Biochemist: A loop proline, flanked by a tryptophan and an asparagine, sits amid the site on our target, a bacterial DUF2442 domain-containing protein. The binder is an antibody Fv.

The target is: MIPKVIEIKPLEGYRLWLRFHDGTSGTVDLSAELWGPMFEPLKDKNLFAQATIDPELETVTWPNGADLAPEFLYQQTVQS

The starting Fv is: VH: EVQLVESGGGLVQPGGSLRLSCAASGFTSSVHLMHWVRQAPGKGLEWVASILFNYGIKYYADSVKGRFTISADTSKNTAYLQMNSLRAEDTAVYYCARQSYDIEELRIKRKLYWGQGTLVTVSS VL: DIQMTQSPSSLSASVGDRVTITCRASQSIRRGVAWYQQKPGKAPKLLIYSTSKLESGVPSRFSGSRSGTDFTLTISSLQPEDFATYYCQQRGRGSPELTFGQGTKVEIK

Structural biologist: Every structure and effect on binding here is computed, not measured. Numbering is sequential along each chain; H: and L: mark the binder's heavy and light chains, and target residues, like that proline, Pro63, go unprefixed.

Biochemist: H:Tyr59 in CDR-H2 rests against Met38 and hydrogen-bonds to Asn64. Does H:Y59H leave the target bound more firmly?

Structural biologist: No, less firmly, by prediction. The candidate has no reliable placement, but histidine may be too short to serve both partners.

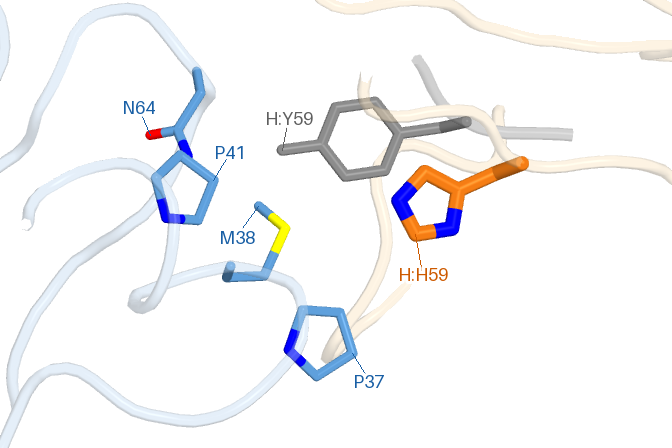
The H:Y59H swap near Met38 and Asn64, with the old side chain gray, the new one orange and target residues blue. Here and below, any dashes link polar atoms that lie close in one sampled model; only those that persist from model to model count as bonds in the text.

Biochemist: In the same loop, H:Tyr55 lies against Asp44 and Leu47 and hydrogen-bonds to Gln50. Is H:Y55I bad news?

Structural biologist: Yes, predicted binding suffers. The new contacts are uncertain, though isoleucine lacks both the flat ring and the hydroxyl that probably suit this partly polar patch.

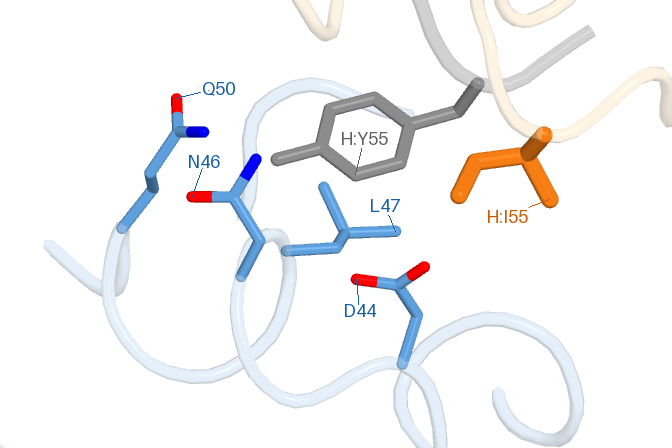
H:Y55I beside Asp44, Leu47 and Gln50.

Biochemist: Is complex formation favoured or disfavoured by H:Y55K, at that same tyrosine?

Structural biologist: Disfavoured in the model, with no trustworthy pose. Lysine could in principle pair with Asp44, but charge apparently cannot replace the ring's packing.

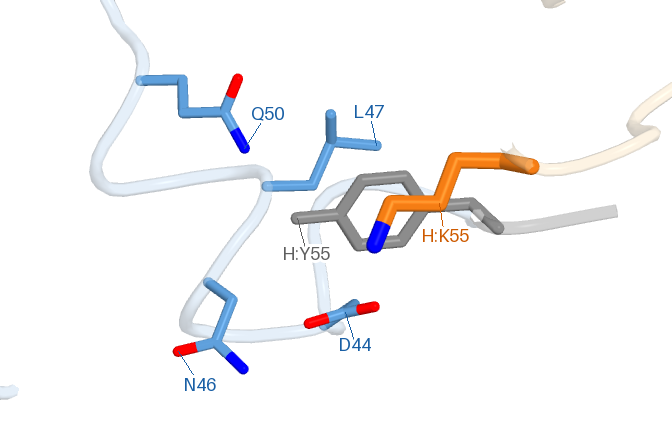
H:Y55K beside Asp44, Leu47 and Gln50.

Biochemist: L:Arg91 in CDR-L3 touches Gly65. Is the target held more firmly with L:R91K?

Structural biologist: Yes, more firmly in the prediction, so this becomes the current lead. Lysine makes no consistent contact itself, but L:Arg93 gains a salt bridge to Asp67, L:Ser50 hydrogen-bonds to Glu56, and H:Tyr59 settles against Asn64. A slimmer cation may let its neighbours fit better.

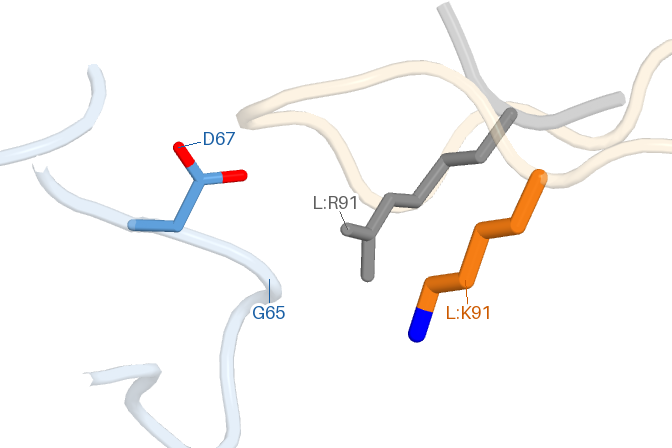
L:R91K with Gly65 and Asp67.

Biochemist: H:Arg107 in CDR-H3 leans on Ile53. Frankly, does H:R107Y hurt?

Structural biologist: Yes, computed binding falls below the current lead's. The geometry is unresolved; perhaps a rigid ring cannot follow the target's strand as flexible arginine does.

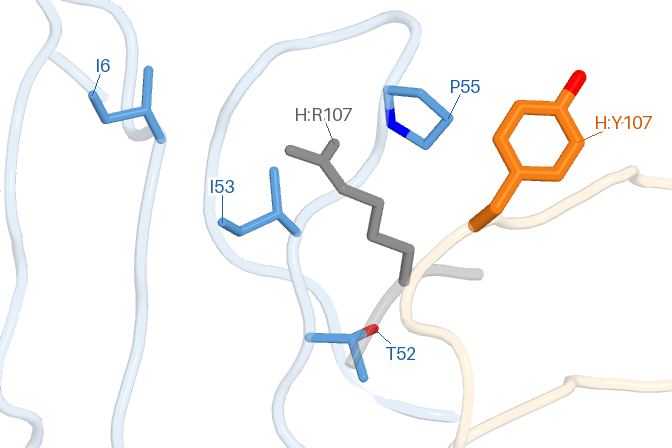
H:R107Y among Ile6, Ile53 and Pro55.

Biochemist: Back to H:Tyr55, still touching Asp44, Leu47 and Gln50. Does H:Y55S favour or disfavour the complex?

Structural biologist: It is predicted to disfavour it strongly, and no dependable pose emerges. Serine has a hydroxyl but little reach. Together with isoleucine and lysine, it suggests this position needs tyrosine's size and shape.

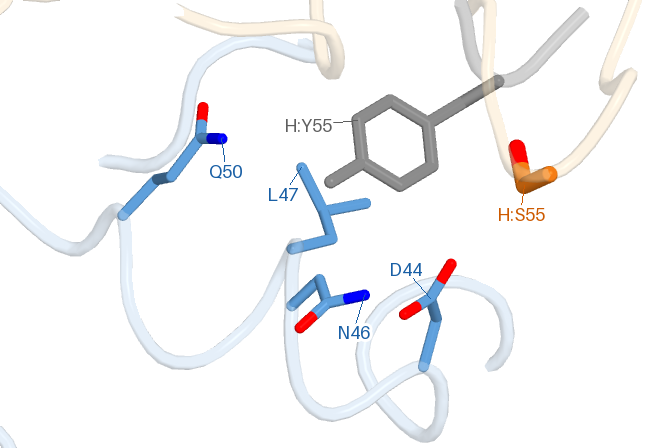
H:Y55S beside Asp44, Leu47 and Gln50.

Biochemist: H:Leu52 in CDR-H2 nestles against Leu47, Pro63 and Asn64. Does H:L52N tighten the hold?

Structural biologist: No, the modelled hold is far weaker. The new contacts can't be read with confidence, but a polar amide probably pays to shed water between a leucine and a proline.

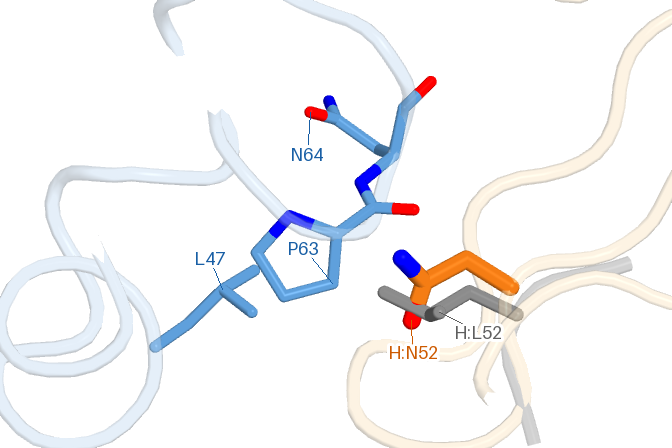
H:L52N laid onto the earlier pose, with Leu47, Pro63 and Asn64.

Biochemist: H:Arg110 in CDR-H3 forms a salt bridge with Asp54. Is H:R110H bad news for binding?

Structural biologist: No, the prediction is neutral, and arginine stays. Histidine hydrogen-bonds to Asp54, while the backbones of H:Leu106 and L:Gly94 gain hydrogen bonds to Thr52 and Gly65, respectively. These may offset the lost ion pair.

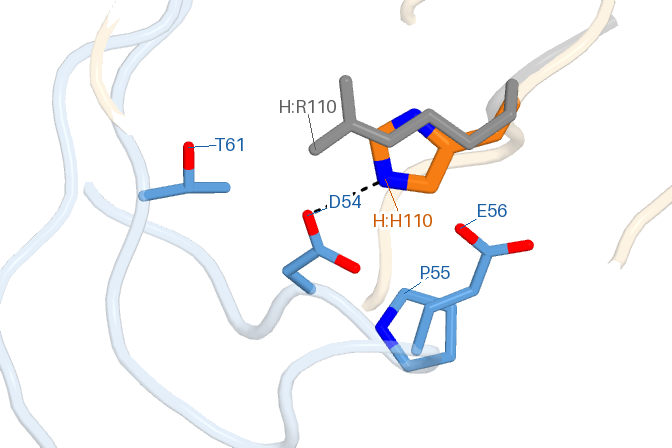
H:R110H near Asp54, Glu56 and Thr61.

Biochemist: L:Gly32 in CDR-L1 only grazes Glu56 in the current lead. Is association favoured or disfavoured by L:G32V?

Structural biologist: Neither, as computed, so glycine stays. Valine presses against Glu56 and L:Ser50 gains a backbone hydrogen bond there. But L:Arg31 loses Asp54 and Leu57, and H:Tyr59 loses its packing with Asn64, so the changes plausibly cancel.

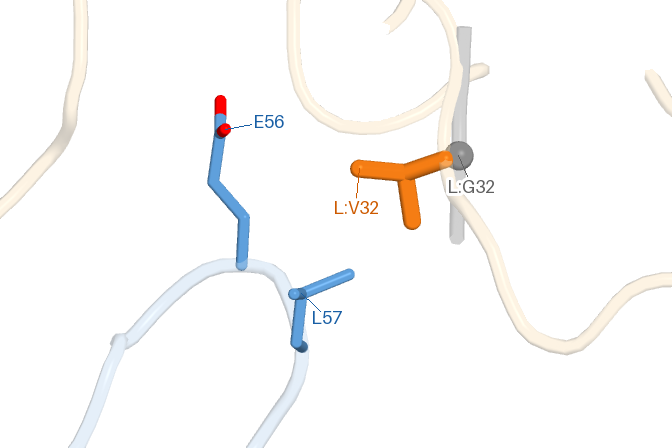
L:G32V with Glu56 and Leu57, the old binder laid onto the new pose.

Biochemist: L:Arg93 in CDR-L3 lies against Asp67 and pairs with its charge. Does L:R93Y give a firmer grip?

Structural biologist: No, the expected grip is about as firm, and the swap is dropped. Tyrosine finds no lasting partner and L:Ser95 loses its backbone bond to Gly65, while H:Tyr55 gains a hydrogen bond to Leu47's backbone. That salt bridge seems dispensable.

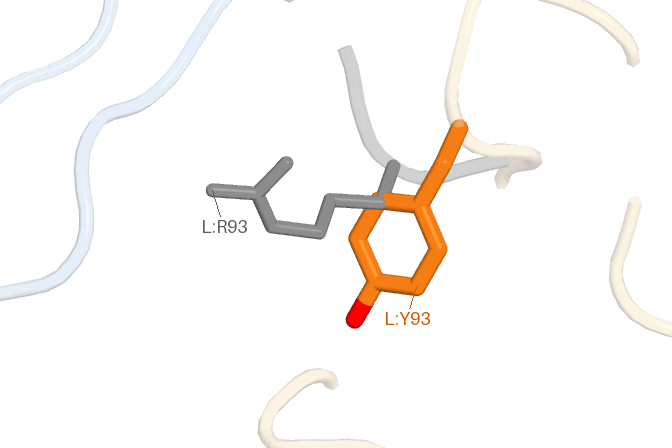
L:R93Y, with the old binder laid onto the new pose.

Biochemist: H:Tyr59 now rests on Met38 and Asn64, still hydrogen-bonding to the latter. Does binding suffer with H:Y59L?

Structural biologist: Yes, badly, in the model, which cannot place this candidate reliably. Since histidine also loses, the position probably needs a long aromatic side chain with a polar tip.

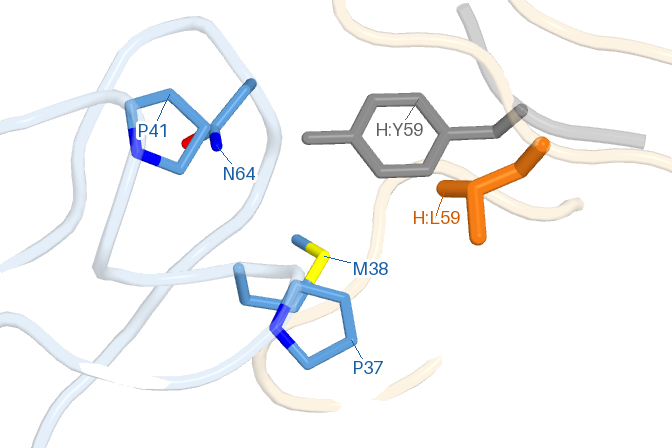
H:Y59L laid onto the earlier pose, with Pro37, Met38 and Asn64.

Biochemist: The backbone of L:Gly94 in CDR-L3 hydrogen-bonds to Asp67. Is the complex favoured or disfavoured by L:G94N?

Structural biologist: Favoured, by prediction, and it joins L:R91K in the current lead. Asparagine only brushes Pro37 and Met38, but H:Tyr59 gains a hydrogen bond to Pro37's backbone and L:Arg31 a salt bridge to Glu56. Lost are H:Tyr59's packing with Asn64, L:Arg93's bridge to Asp67 and L:Ser95's backbone bond to Gly65. Replacing glycine may reshape the loop, though these trades don't clearly explain the gain.

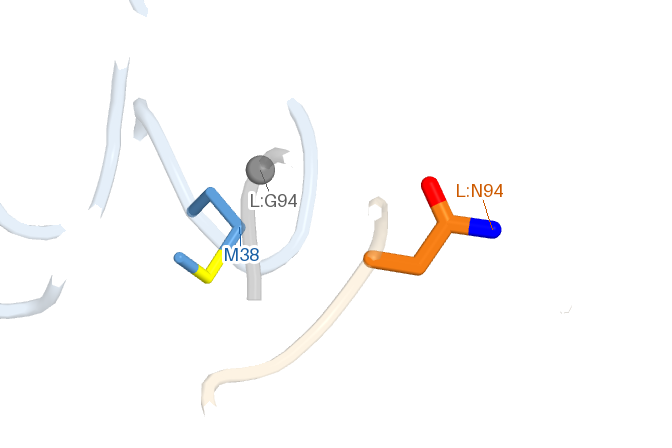
L:G94N near Met38, the old binder laid onto the new pose.

Biochemist: L:Ser50 in CDR-L2 sits against Glu56. I'm curious whether L:S50L binds the target more firmly.

Structural biologist: No, less firmly, as modelled. Leucine still touches Glu56, but that glutamate's salt bridge with L:Arg31 disappears. A bulky, greasy neighbour may disturb the charged pair.

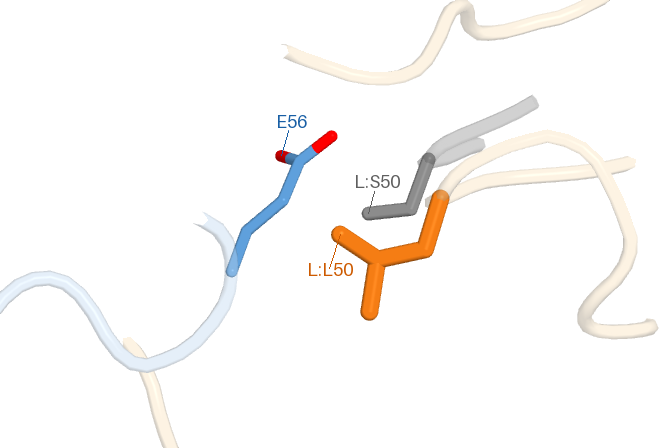
L:S50L beside Glu56.

Biochemist: H:Ile108 in CDR-H3 now just skims Pro55. Is H:I108V bad news?

Structural biologist: No, very good news: predicted binding rises sharply, and the current lead takes on this swap. Valine fits against Thr52 and Asp54, and its backbone hydrogen-bonds to Ile53's. H:Tyr101 gains contacts with Thr52, Thr61 and Trp62, although H:Arg110 loses its Asp54 bridge and L:Pro96 leaves Met38. Trimming one carbon probably lets the loop lie closer along the target's strand.

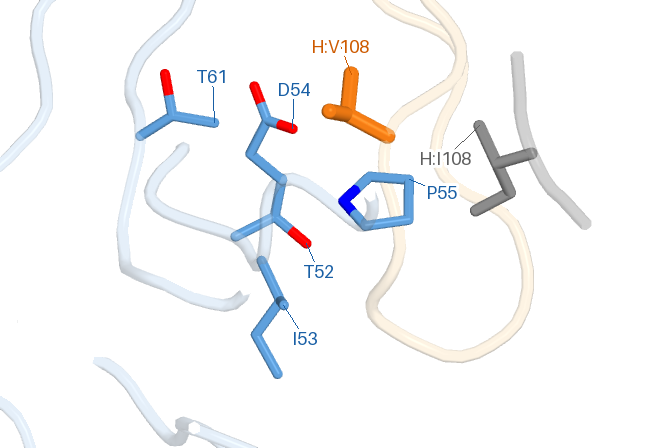
H:I108V with Thr52, Ile53 and Asp54, the old binder laid onto the new pose.

Biochemist: H:Tyr101, also in CDR-H3, lies against Thr52, Trp62 and Pro63 and hydrogen-bonds to the backbones of Gln50 and Thr61. Does H:Y101I favour or disfavour binding?

Structural biologist: It strongly disfavours predicted binding. Isoleucine keeps only Pro63, while H:Leu106 loses its contacts with Glu7 and Thr52, and H:Arg107 its bond to Ile6's backbone. The tyrosine seems to anchor the surrounding loop.

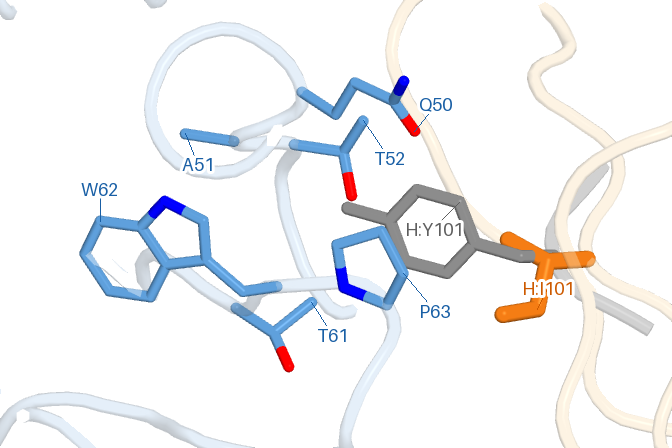
H:Y101I among Gln50, Thr52, Trp62 and Pro63.

Biochemist: Does H:Y101L, replacing that same tyrosine, leave the target more firmly bound than the current lead does?

Structural biologist: No, far less firmly, by computation. Leucine has no stable contact, H:Leu106 suffers the same losses, and H:Arg107 comes away from Pro55. Hydrophobicity alone apparently cannot replace the ring and hydroxyl.

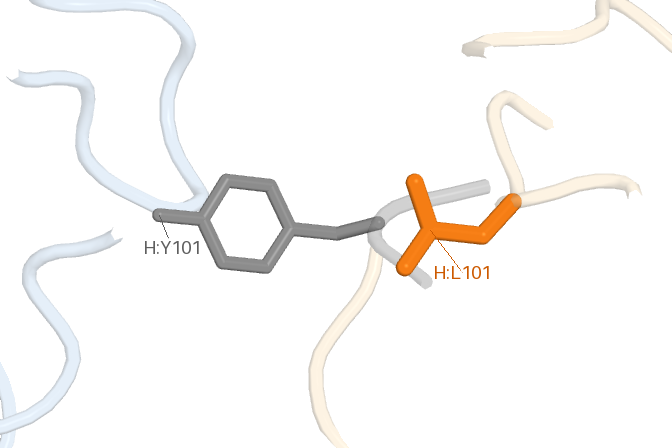
H:Y101L, with the old binder laid onto the new pose.

Biochemist: Which design comes out best overall?

Structural biologist: The one carrying L:R91K, L:G94N and H:I108V. Its interface is confidently modelled, and it is predicted to bind far better than the start.

Its sequence is: VH: EVQLVESGGGLVQPGGSLRLSCAASGFTSSVHLMHWVRQAPGKGLEWVASILFNYGIKYYADSVKGRFTISADTSKNTAYLQMNSLRAEDTAVYYCARQSYDIEELRVKRKLYWGQGTLVTVSS VL: DIQMTQSPSSLSASVGDRVTITCRASQSIRRGVAWYQQKPGKAPKLLIYSTSKLESGVPSRFSGSRSGTDFTLTISSLQPEDFATYYCQQKGRNSPELTFGQGTKVEIK

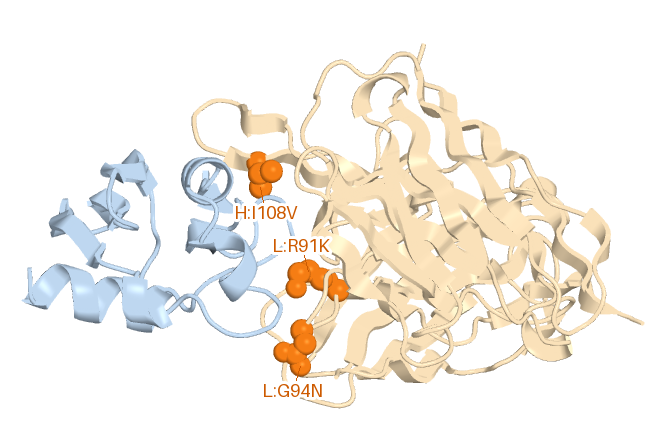
The whole final complex, with the target pale blue, the binder pale orange and the side chains changed from the start as orange spheres.

Biochemist: So what does this target want from a binder?

Structural biologist: The predictions favour tyrosines at H:55, H:59 and H:101, probably for broad packing with a polar tip, and nonpolar H:Leu52 against Leu47 and Pro63. Along the strand from Thr52 to Asp54, they favour compact H:Val108, apparently allowing backbone pairing with Ile53, and arginine over tyrosine at H:107.

The light chain meets an acidic surface: in the final model, L:Arg31 pairs with Asp54, Glu56 and Asp67, and L:Arg30 with Glu71, though no swap tests either arginine. Nearby, the predictions prefer L:Lys91, which ends up hydrogen-bonded to Gly65's backbone, along with L:Asn94 and small, polar L:Ser50. H:110, L:32 and L:93 each tolerate the swap tried. To preserve predicted binding, avoid trading the three tyrosines for smaller or aliphatic residues, making H:52 polar, or putting greasy bulk at L:50.